The binder covers a patch of helices, strands and loops on a pyridoxamine 5'-phosphate oxidase family protein from Nitrososphaerota. On one side, a helix presents several leucines with positive charges nearby. On the other, strands and loops offer a tryptophan, polar side chains and exposed backbone.

Target sequence: MIQYLIDSDIPIRLACLSTSDWPAVVSLWYVYRGEKFYCATQNTAKIVKYLRCSPKCGFEIAGDRFPYRGIRGYGKASILKDKGEDILRLLVQKYFKGKETSRLYKLLLSEKHLQDEVAIEVAPVSMFEWDYKERMSDSV

The starting design is a 70-residue minibinder with three helices: GIDVEALSEEESDDLALDLMRALQQYDEDEEDDPDFIAARDLLIAALRAYDPDIDEEDSRALVEMYLRYR

A model of the two together, with the target as the first chain:
Amino acid sequence: MIQYLIDSDIPIRLACLSTSDWPAVVSLWYVYRGEKFYCATQNTAKIVKYLRCSPKCGFEIAGDRFPYRGIRGYGKASILKDKGEDILRLLVQKYFKGKETSRLYKLLLSEKHLQDEVAIEVAPVSMFEWDYKERMSDSV
Amino acid sequence: GIDVEALSEEESDDLALDLMRALQQYDEDEEDDPDFIAARDLLIAALRAYDPDIDEEDSRALVEMYLRYR
Repeated sequence: MIQYLIDSDIPIRLACLSTSDWPAVVSLWYVYRGEKFYCATQNTAKIVKYLRCSPKCGFEIAGDRFPYRGIRGYGKASILKDKGEDILRLLVQKYFKGKETSRLYKLLLSEKHLQDEVAIEVAPVSMFEWDYKERMSDSV
Repeated sequence: GIDVEALSEEESDDLALDLMRALQQYDEDEEDDPDFIAARDLLIAALRAYDPDIDEEDSRALVEMYLRYR
């Protein structure tokens, strides 16, 4: 179960093929629902172009502090033009907790910004998790 | 430059939105570019102009989070 990572503010890292055939790695805000990961960004973002051209991607959600836990896998991305606002609203609830009066929060949700927002849906094909806290507790 | 404190709230919002989009055109390895740095610092200042509860350090942290994860 990946719930303990979902409840944190750790971003997802997506690995994808760029248009120059070099691998790209991008950190994004995400929510996990319906067994899929959802991100949102502007339709003009480079990651959107890359995933439209080559939708197979890798992903990782991992903390960099003890106890080390993570989820890694690969899947297929879809760009959802009609879900950008809905997903961005979920993302700011998660990542802007306590900052809802900030001007950046308000601008992210402004009509001028929302009209160009798209969702990135990542459907996992394969996924595994690790939790060194459990293994290290056993060895102590 | 631009005196962000002389702008109306609407002008300041439009500037901030324009800067948010412009900054997204830079890759992470281009963040040492003086034009990127100037635009980021201007966005930080613009966001503070109409937000009395945020100091420069907090505004910078929010902008860095936005740039990193969007």

Every structure and every change in binding described here is computed, not measured. Each candidate adds mutations to the best design so far, called the reference, and is compared with it.

## Candidate 1: positions 20 and 58

Applying p.Met20Glu and p.Asp58Leu yields a far looser predicted binder. Met20, in the binder's first helix, lies against the target's Leu104, Leu107 and Leu108, while Asp58 in helix 3 has no lasting contact. The mutant cannot be placed on the target with confidence, so its contacts are unknown. Burying a charge among leucines is a plausible cause, though the mutations are not tested separately. The starting design remains the reference.

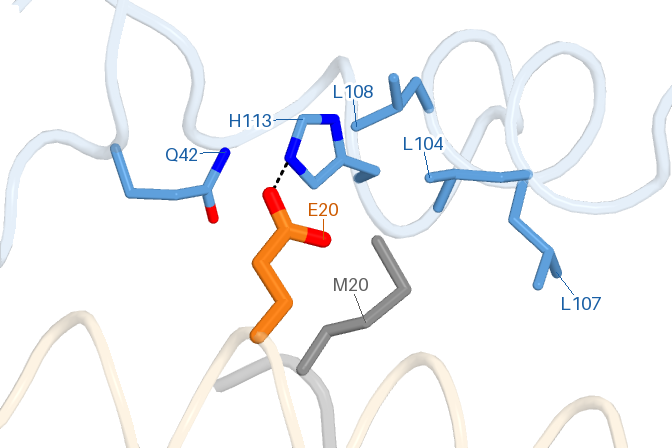
The p.Met20Glu site, with the old side chain in gray, the new one in orange, and target residues including Leu104, Leu107 and Leu108 in blue. Throughout, dashed lines are the polar contacts of just the one model drawn; only those that persist from model to model count as bonds in the text.

## Candidate 2: position 51

In the binder, p.Asp51Met is expected to lower affinity. Asp51, in the loop after helix 2, only grazes the target's Thr101, Ser102 and Arg103. Methionine rests against the latter two, and the binder's Glu9 and Asp13 gain salt bridges to target Lys106, while its Tyr69 loses target Leu28. The added contact may not make up for removing a negative charge near an arginine. The mutation is dropped.

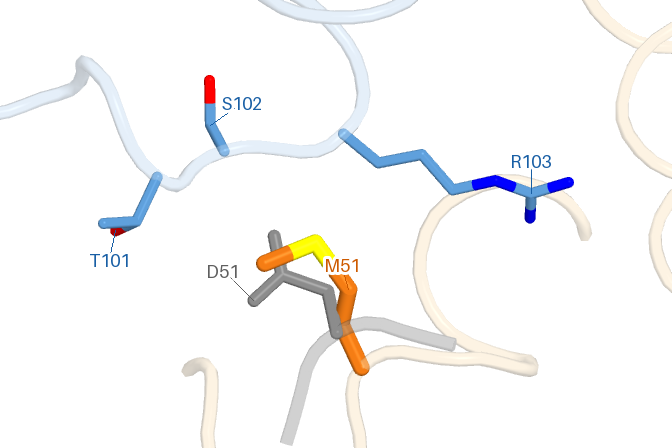
A close-up of p.Asp51Met with target Thr101, Ser102 and Arg103.

## Candidate 3: positions 63 and 69

For the variant with p.Val63Tyr and p.Tyr69Met, predicted affinity falls. Both sit in helix 3. Tyr63 presses on target Leu104, which valine only brushes. Met69 keeps tyrosine's contacts with target Pro11 and Trp29, but loses Ser27, Leu28 and the backbone hydrogen bond to Trp29. Despite new contacts from binder Gln24 and Glu28, its Met20 slips off target Leu104 and Leu108, and its Met65 off Phe96. Either mutation could be responsible, and neither is kept.

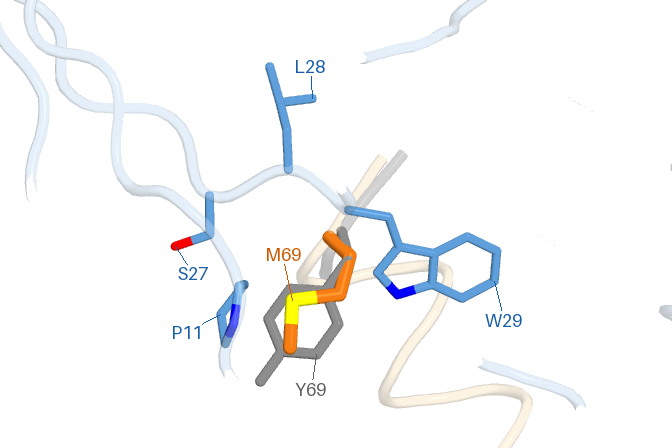
A close-up of p.Tyr69Met with target Pro11, Ser27, Leu28 and Trp29.

## Candidate 4: positions 62 and 70

Together, p.Leu62Arg and p.Arg70Ile are a predicted regression from the reference. In helix 3, Arg62 trades leucine's packing on target Phe96 and Lys99 for contact and a hydrogen bond with Ser102. At the binder's C-terminus, Ile70 still reaches target Trp29 and Thr41, but cannot reproduce arginine's salt bridge to Glu117 or its hydrogen bond to the Ala40 backbone. Each position seems to lose chemistry suited to its surroundings, and the pair is discarded.

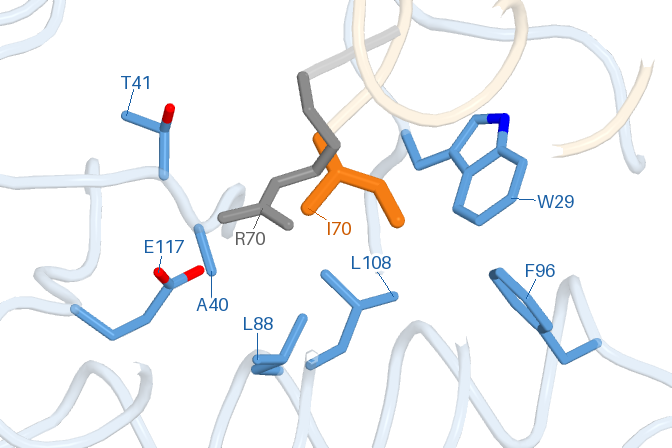
A close-up of p.Arg70Ile with target residues including Trp29, Ala40, Thr41 and Glu117.

## Candidate 5: position 24

Following p.Gln24Ser, the target is predicted to be bound better than by the reference. The shorter side chain in helix 1 keeps glutamine's contact with target Gln42 and adds a hydrogen bond to Thr44. Nearby, binder Asp18 pairs with target Lys112 and binder Met20 reaches His113, although binder Tyr69 loses Leu28. A compact polar residue may let the helix settle more comfortably. This design becomes the reference.

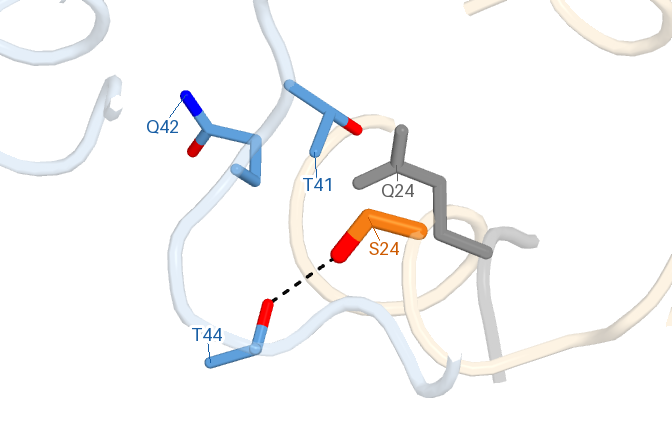
A close-up of p.Gln24Ser with target Thr41, Gln42 and Thr44.

## Candidate 6: position 63

Introducing p.Val63Met renders the binder less potent in the prediction. Valine lightly touches target Leu104, whereas methionine finds no stable partner. Binder Leu62 also loses Leu104, Met20 loses target His113, and Tyr69 loses its backbone bond to target Trp29. Both larger residues tried here accompany losses elsewhere, suggesting that bulk disturbs how helix 3 sits. Valine stays.

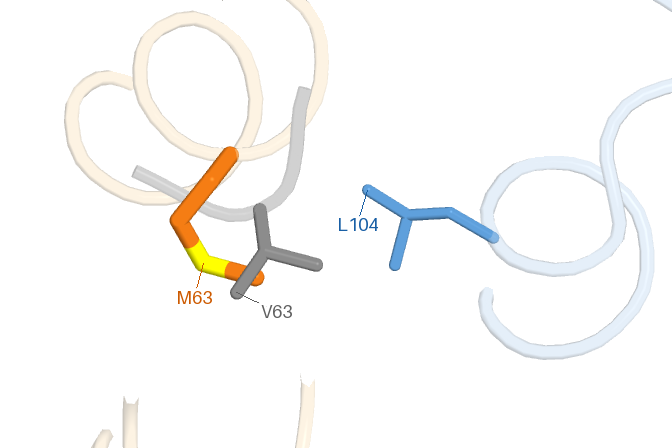
A close-up of p.Val63Met with target Leu104.

## Candidate 7: positions 24 and 47

Applying p.Ser24Ala and p.Leu47Ala yields a much looser predicted binder. Ala24 still meets target Gln42 but has no hydroxyl to bond with Thr44. In helix 2, Leu47 packs against target Arg103 and Leu104 and bonds to Arg103 through its backbone, while alanine merely skims that arginine. The binder's Tyr50 loses Arg103 too, and its Asp18 loses Lys112. Helix 2 probably gives up an important support, but the cost cannot be divided between the mutations. Both are dropped.

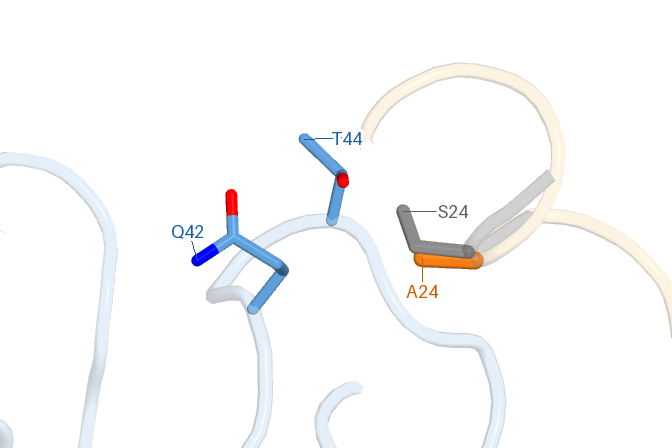
A close-up of p.Ser24Ala with target Gln42 and Thr44.

## Candidate 8: positions 51 and 54

The combination of p.Asp51Glu and p.Ile54Tyr is expected to raise affinity. In the current reference, Asp51 touches target Arg103 and hydrogen bonds to its backbone. Glutamate preserves both interactions and the charge, and extends to Ser102. In the same binder loop, Tyr54 also meets Ser102, where isoleucine has no consistent contact. The longer reach may help at either position, and both mutations enter the new reference.

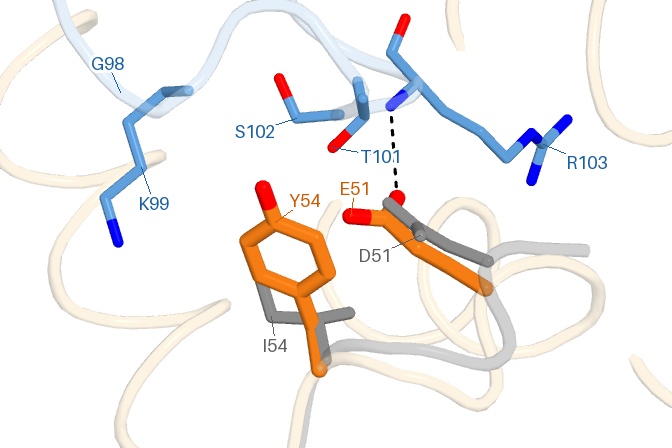
A close-up of p.Asp51Glu and p.Ile54Tyr with target residues including Thr101, Ser102 and Arg103.

## Candidate 9: position 27

For the p.Asp27Trp variant, computed affinity falls. Asp27, in the loop after helix 1, sits against target Lys46. Tryptophan spreads over that lysine and the target's Ala24, Val26, Ile47 and Tyr50, and binder Tyr54 gains a hydrogen bond to target Thr101. These added contacts do not explain the decline, though losing an acid beside Lys46 might. Aspartate is retained.

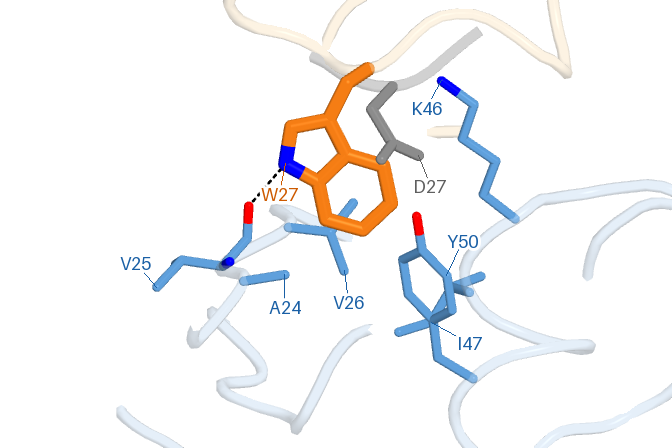
A close-up of p.Asp27Trp with target residues including Val26, Lys46, Ile47 and Tyr50.

## Candidate 10: position 20

With p.Met20Ile, the prediction is essentially unchanged from the reference. Methionine spans target Leu104, Leu107, Leu108 and His113, while the shorter, branched isoleucine keeps only Leu108. Binder Met65 also loses target Phe96. That these losses cost so little suggests nonpolar character matters more here than exact shape, consistent with the poor showing of the Glu20 pair. The reference keeps methionine.

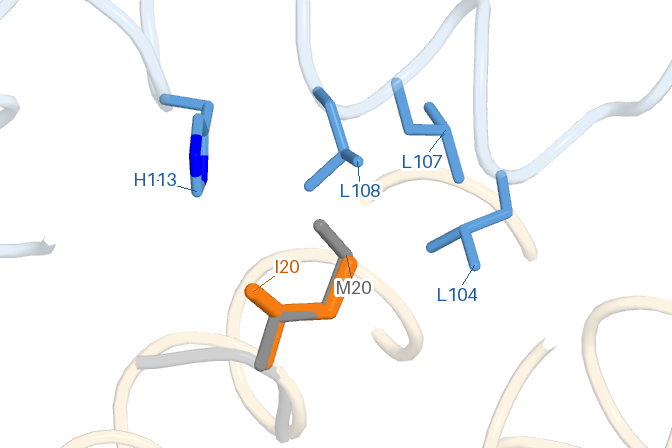
A close-up of p.Met20Ile with target Leu104, Leu107, Leu108 and His113.

## Candidate 11: position 17

Following p.Leu17Ile, the target is predicted to be bound less well. Both side chains lie against target Leu107 and Lys112. The salt bridge to Lys112 passes from binder Asp18 to Asp14, and binder Arg21 and Gln25 pick up contacts, so the interface offers no clear explanation. Isoleucine branches close to the backbone and may suit helix 1 less well. Leucine stays.

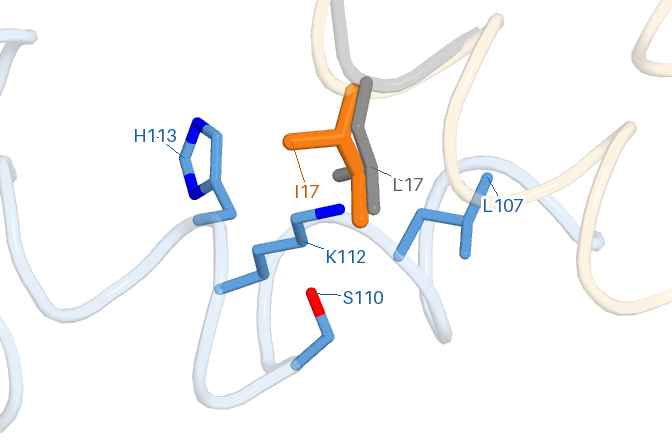
A close-up of p.Leu17Ile with target Leu107, Ser110, Lys112 and His113.

## Candidate 12: position 69

Introducing p.Tyr69Gly renders the binder more potent in the prediction. Removing the ring at the end of helix 3 gives up packing on target Pro11, Ser27 and Trp29, but the backbone hydrogen bond to Trp29 survives. Binder Arg68 now reaches target Ser27, Met65 reaches Tyr95, and Asp27 reaches the target's Tyr50. Meanwhile, binder Met20 loses His113 and Ser24 loses its bond to Thr44.

Glycine may give its neighbors room to approach while preserving the backbone bond that the Met69 design lacks. This becomes the reference.

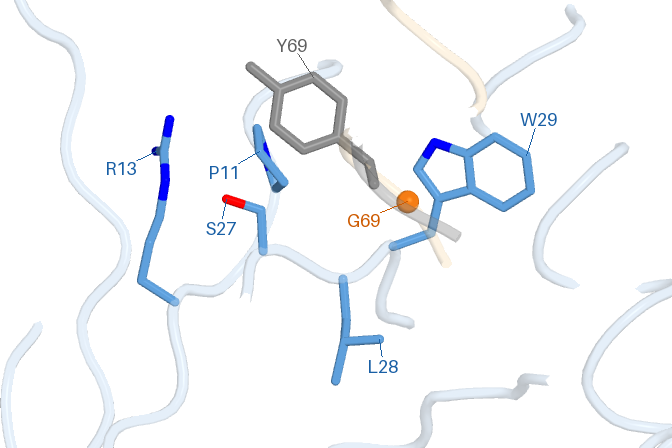
A close-up of p.Tyr69Gly with target residues including Pro11, Ser27, Leu28 and Trp29.

## Candidate 13: position 16

Applying p.Ala16Leu yields a looser predicted binder. Alanine in helix 1 only just reaches target Leu107, while leucine presses against both Leu107 and Arg103. However, the backbones of binder Ala46 and Leu47 lose their hydrogen bonds to Arg103. The extra bulk may nudge that arginine away from helix 2. The mutation is not kept.

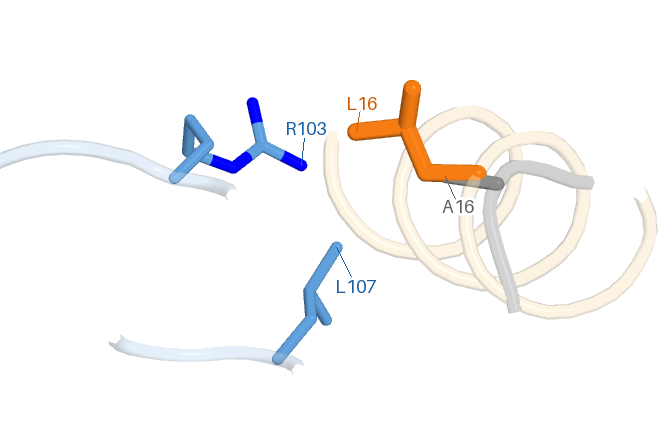
A close-up of p.Ala16Leu with target Arg103 and Leu107.

## Candidate 14: positions 12 and 66

The pair p.Ser12Asp and p.Tyr66Phe is expected to lower affinity. In helix 1, Asp12 replaces serine's hydrogen bond to target Arg103 with a salt bridge. In helix 3, Phe66 retains target Leu104 and Leu108 but loses tyrosine's contact with Trp29. Binder Ser24 also leaves target Gln42. The lost packing may outweigh the new charge pair, although neither mutation is isolated. Both are dropped.

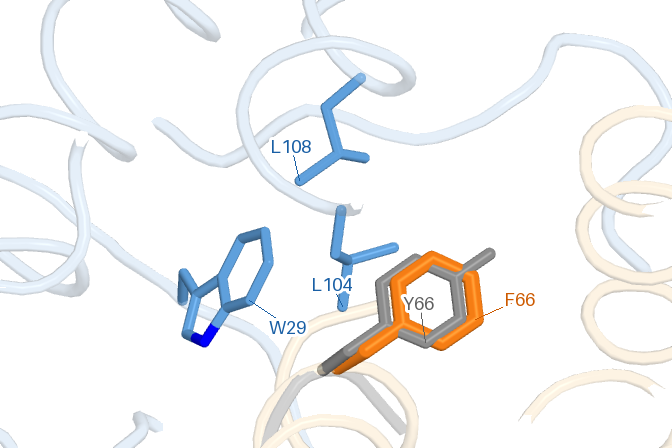
A close-up of p.Tyr66Phe with target Trp29, Leu104 and Leu108.

## Candidate 15: position 51

For the p.Glu51Pro variant, predicted affinity falls. Proline loses glutamate's contacts with target Ser102 and Arg103, including the hydrogen bond to the Arg103 backbone. Binder Leu47 and Leu62 also come away from target Leu104. Like methionine, proline removes the acid, and its rigid ring may additionally reshape the loop. Glutamate stays.

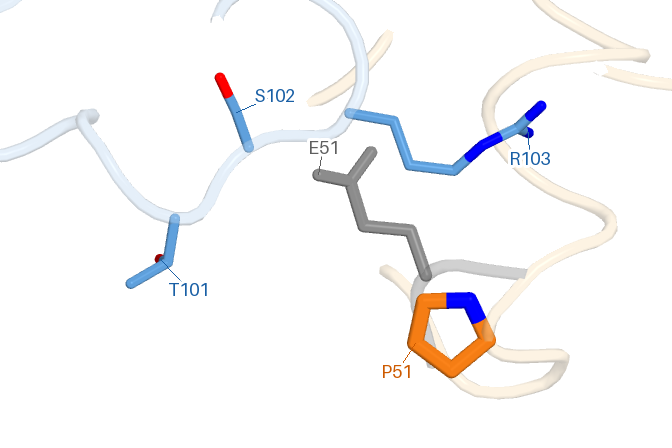
A close-up of p.Glu51Pro with target Thr101, Ser102 and Arg103.

## Candidate 16: position 21

With p.Arg21Glu, predicted binding is about level with the reference. Reversing this charge in helix 1 removes the salt bridge to target Asp116, and glutamate finds no lasting partner. Binder Gln25 gains a hydrogen bond to target Thr44, while Arg68 loses Ser27. The salt bridge appears dispensable, or its loss is offset. The reference is unchanged.

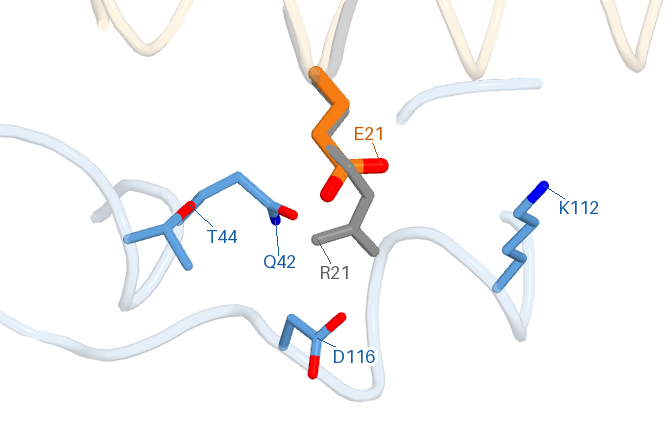
A close-up of p.Arg21Glu with target Gln42, Thr44, Lys112 and Asp116.

## What this target wants

The best design is candidate 12, which carries p.Gln24Ser, p.Asp51Glu, p.Ile54Tyr and p.Tyr69Gly. It is predicted to bind far better than the starting design, with a confidently modelled interface.

Final sequence: GIDVEALSEEESDDLALDLMRALSQYDEDEEDDPDFIAARDLLIAALRAYEPDYDEEDSRALVEMYLRGR

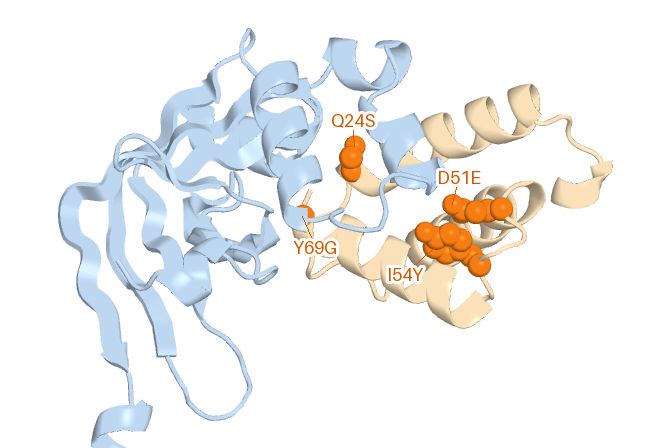
The whole final complex, with the target in pale blue, the binder in pale orange, and side chains that differ from the start as orange spheres.

The predictions favor a nonpolar cover over the target's Leu104, Leu107, Leu108, Phe96 and Trp29. The binder supplies it with Leu17, Met20, Leu47, Leu62, Met65 and Tyr66. Isoleucine is tolerated at position 20, but leucine is preferred at 17.

Around that core, the predictions favor polar partners. Target Arg103 is held by binder Ser12, Asp13 and Glu51 and by the backbone of helix 2. Binder position 51 does best with an acid, with glutamate succeeding alongside Tyr54. Aspartate suits position 27 beside target Lys46, and a small serine suits position 24 beside Gln42. At the far end, the favored arrangement is Gly69, bonded through its backbone to target Trp29, followed by Arg70 reaching target Glu117. The charge at binder position 21 seems to matter little.

The computed results argue against adding bulk at binder positions 16, 27 and 63, or replacing the acid at 51 with a nonpolar residue. Less certainly, because these come from paired mutations, they argue against charging positions 20 or 62, trimming Leu47 and removing Arg70. Extra contact alone is a poor guide on this surface, where several larger side chains touch more of the target yet lower predicted affinity.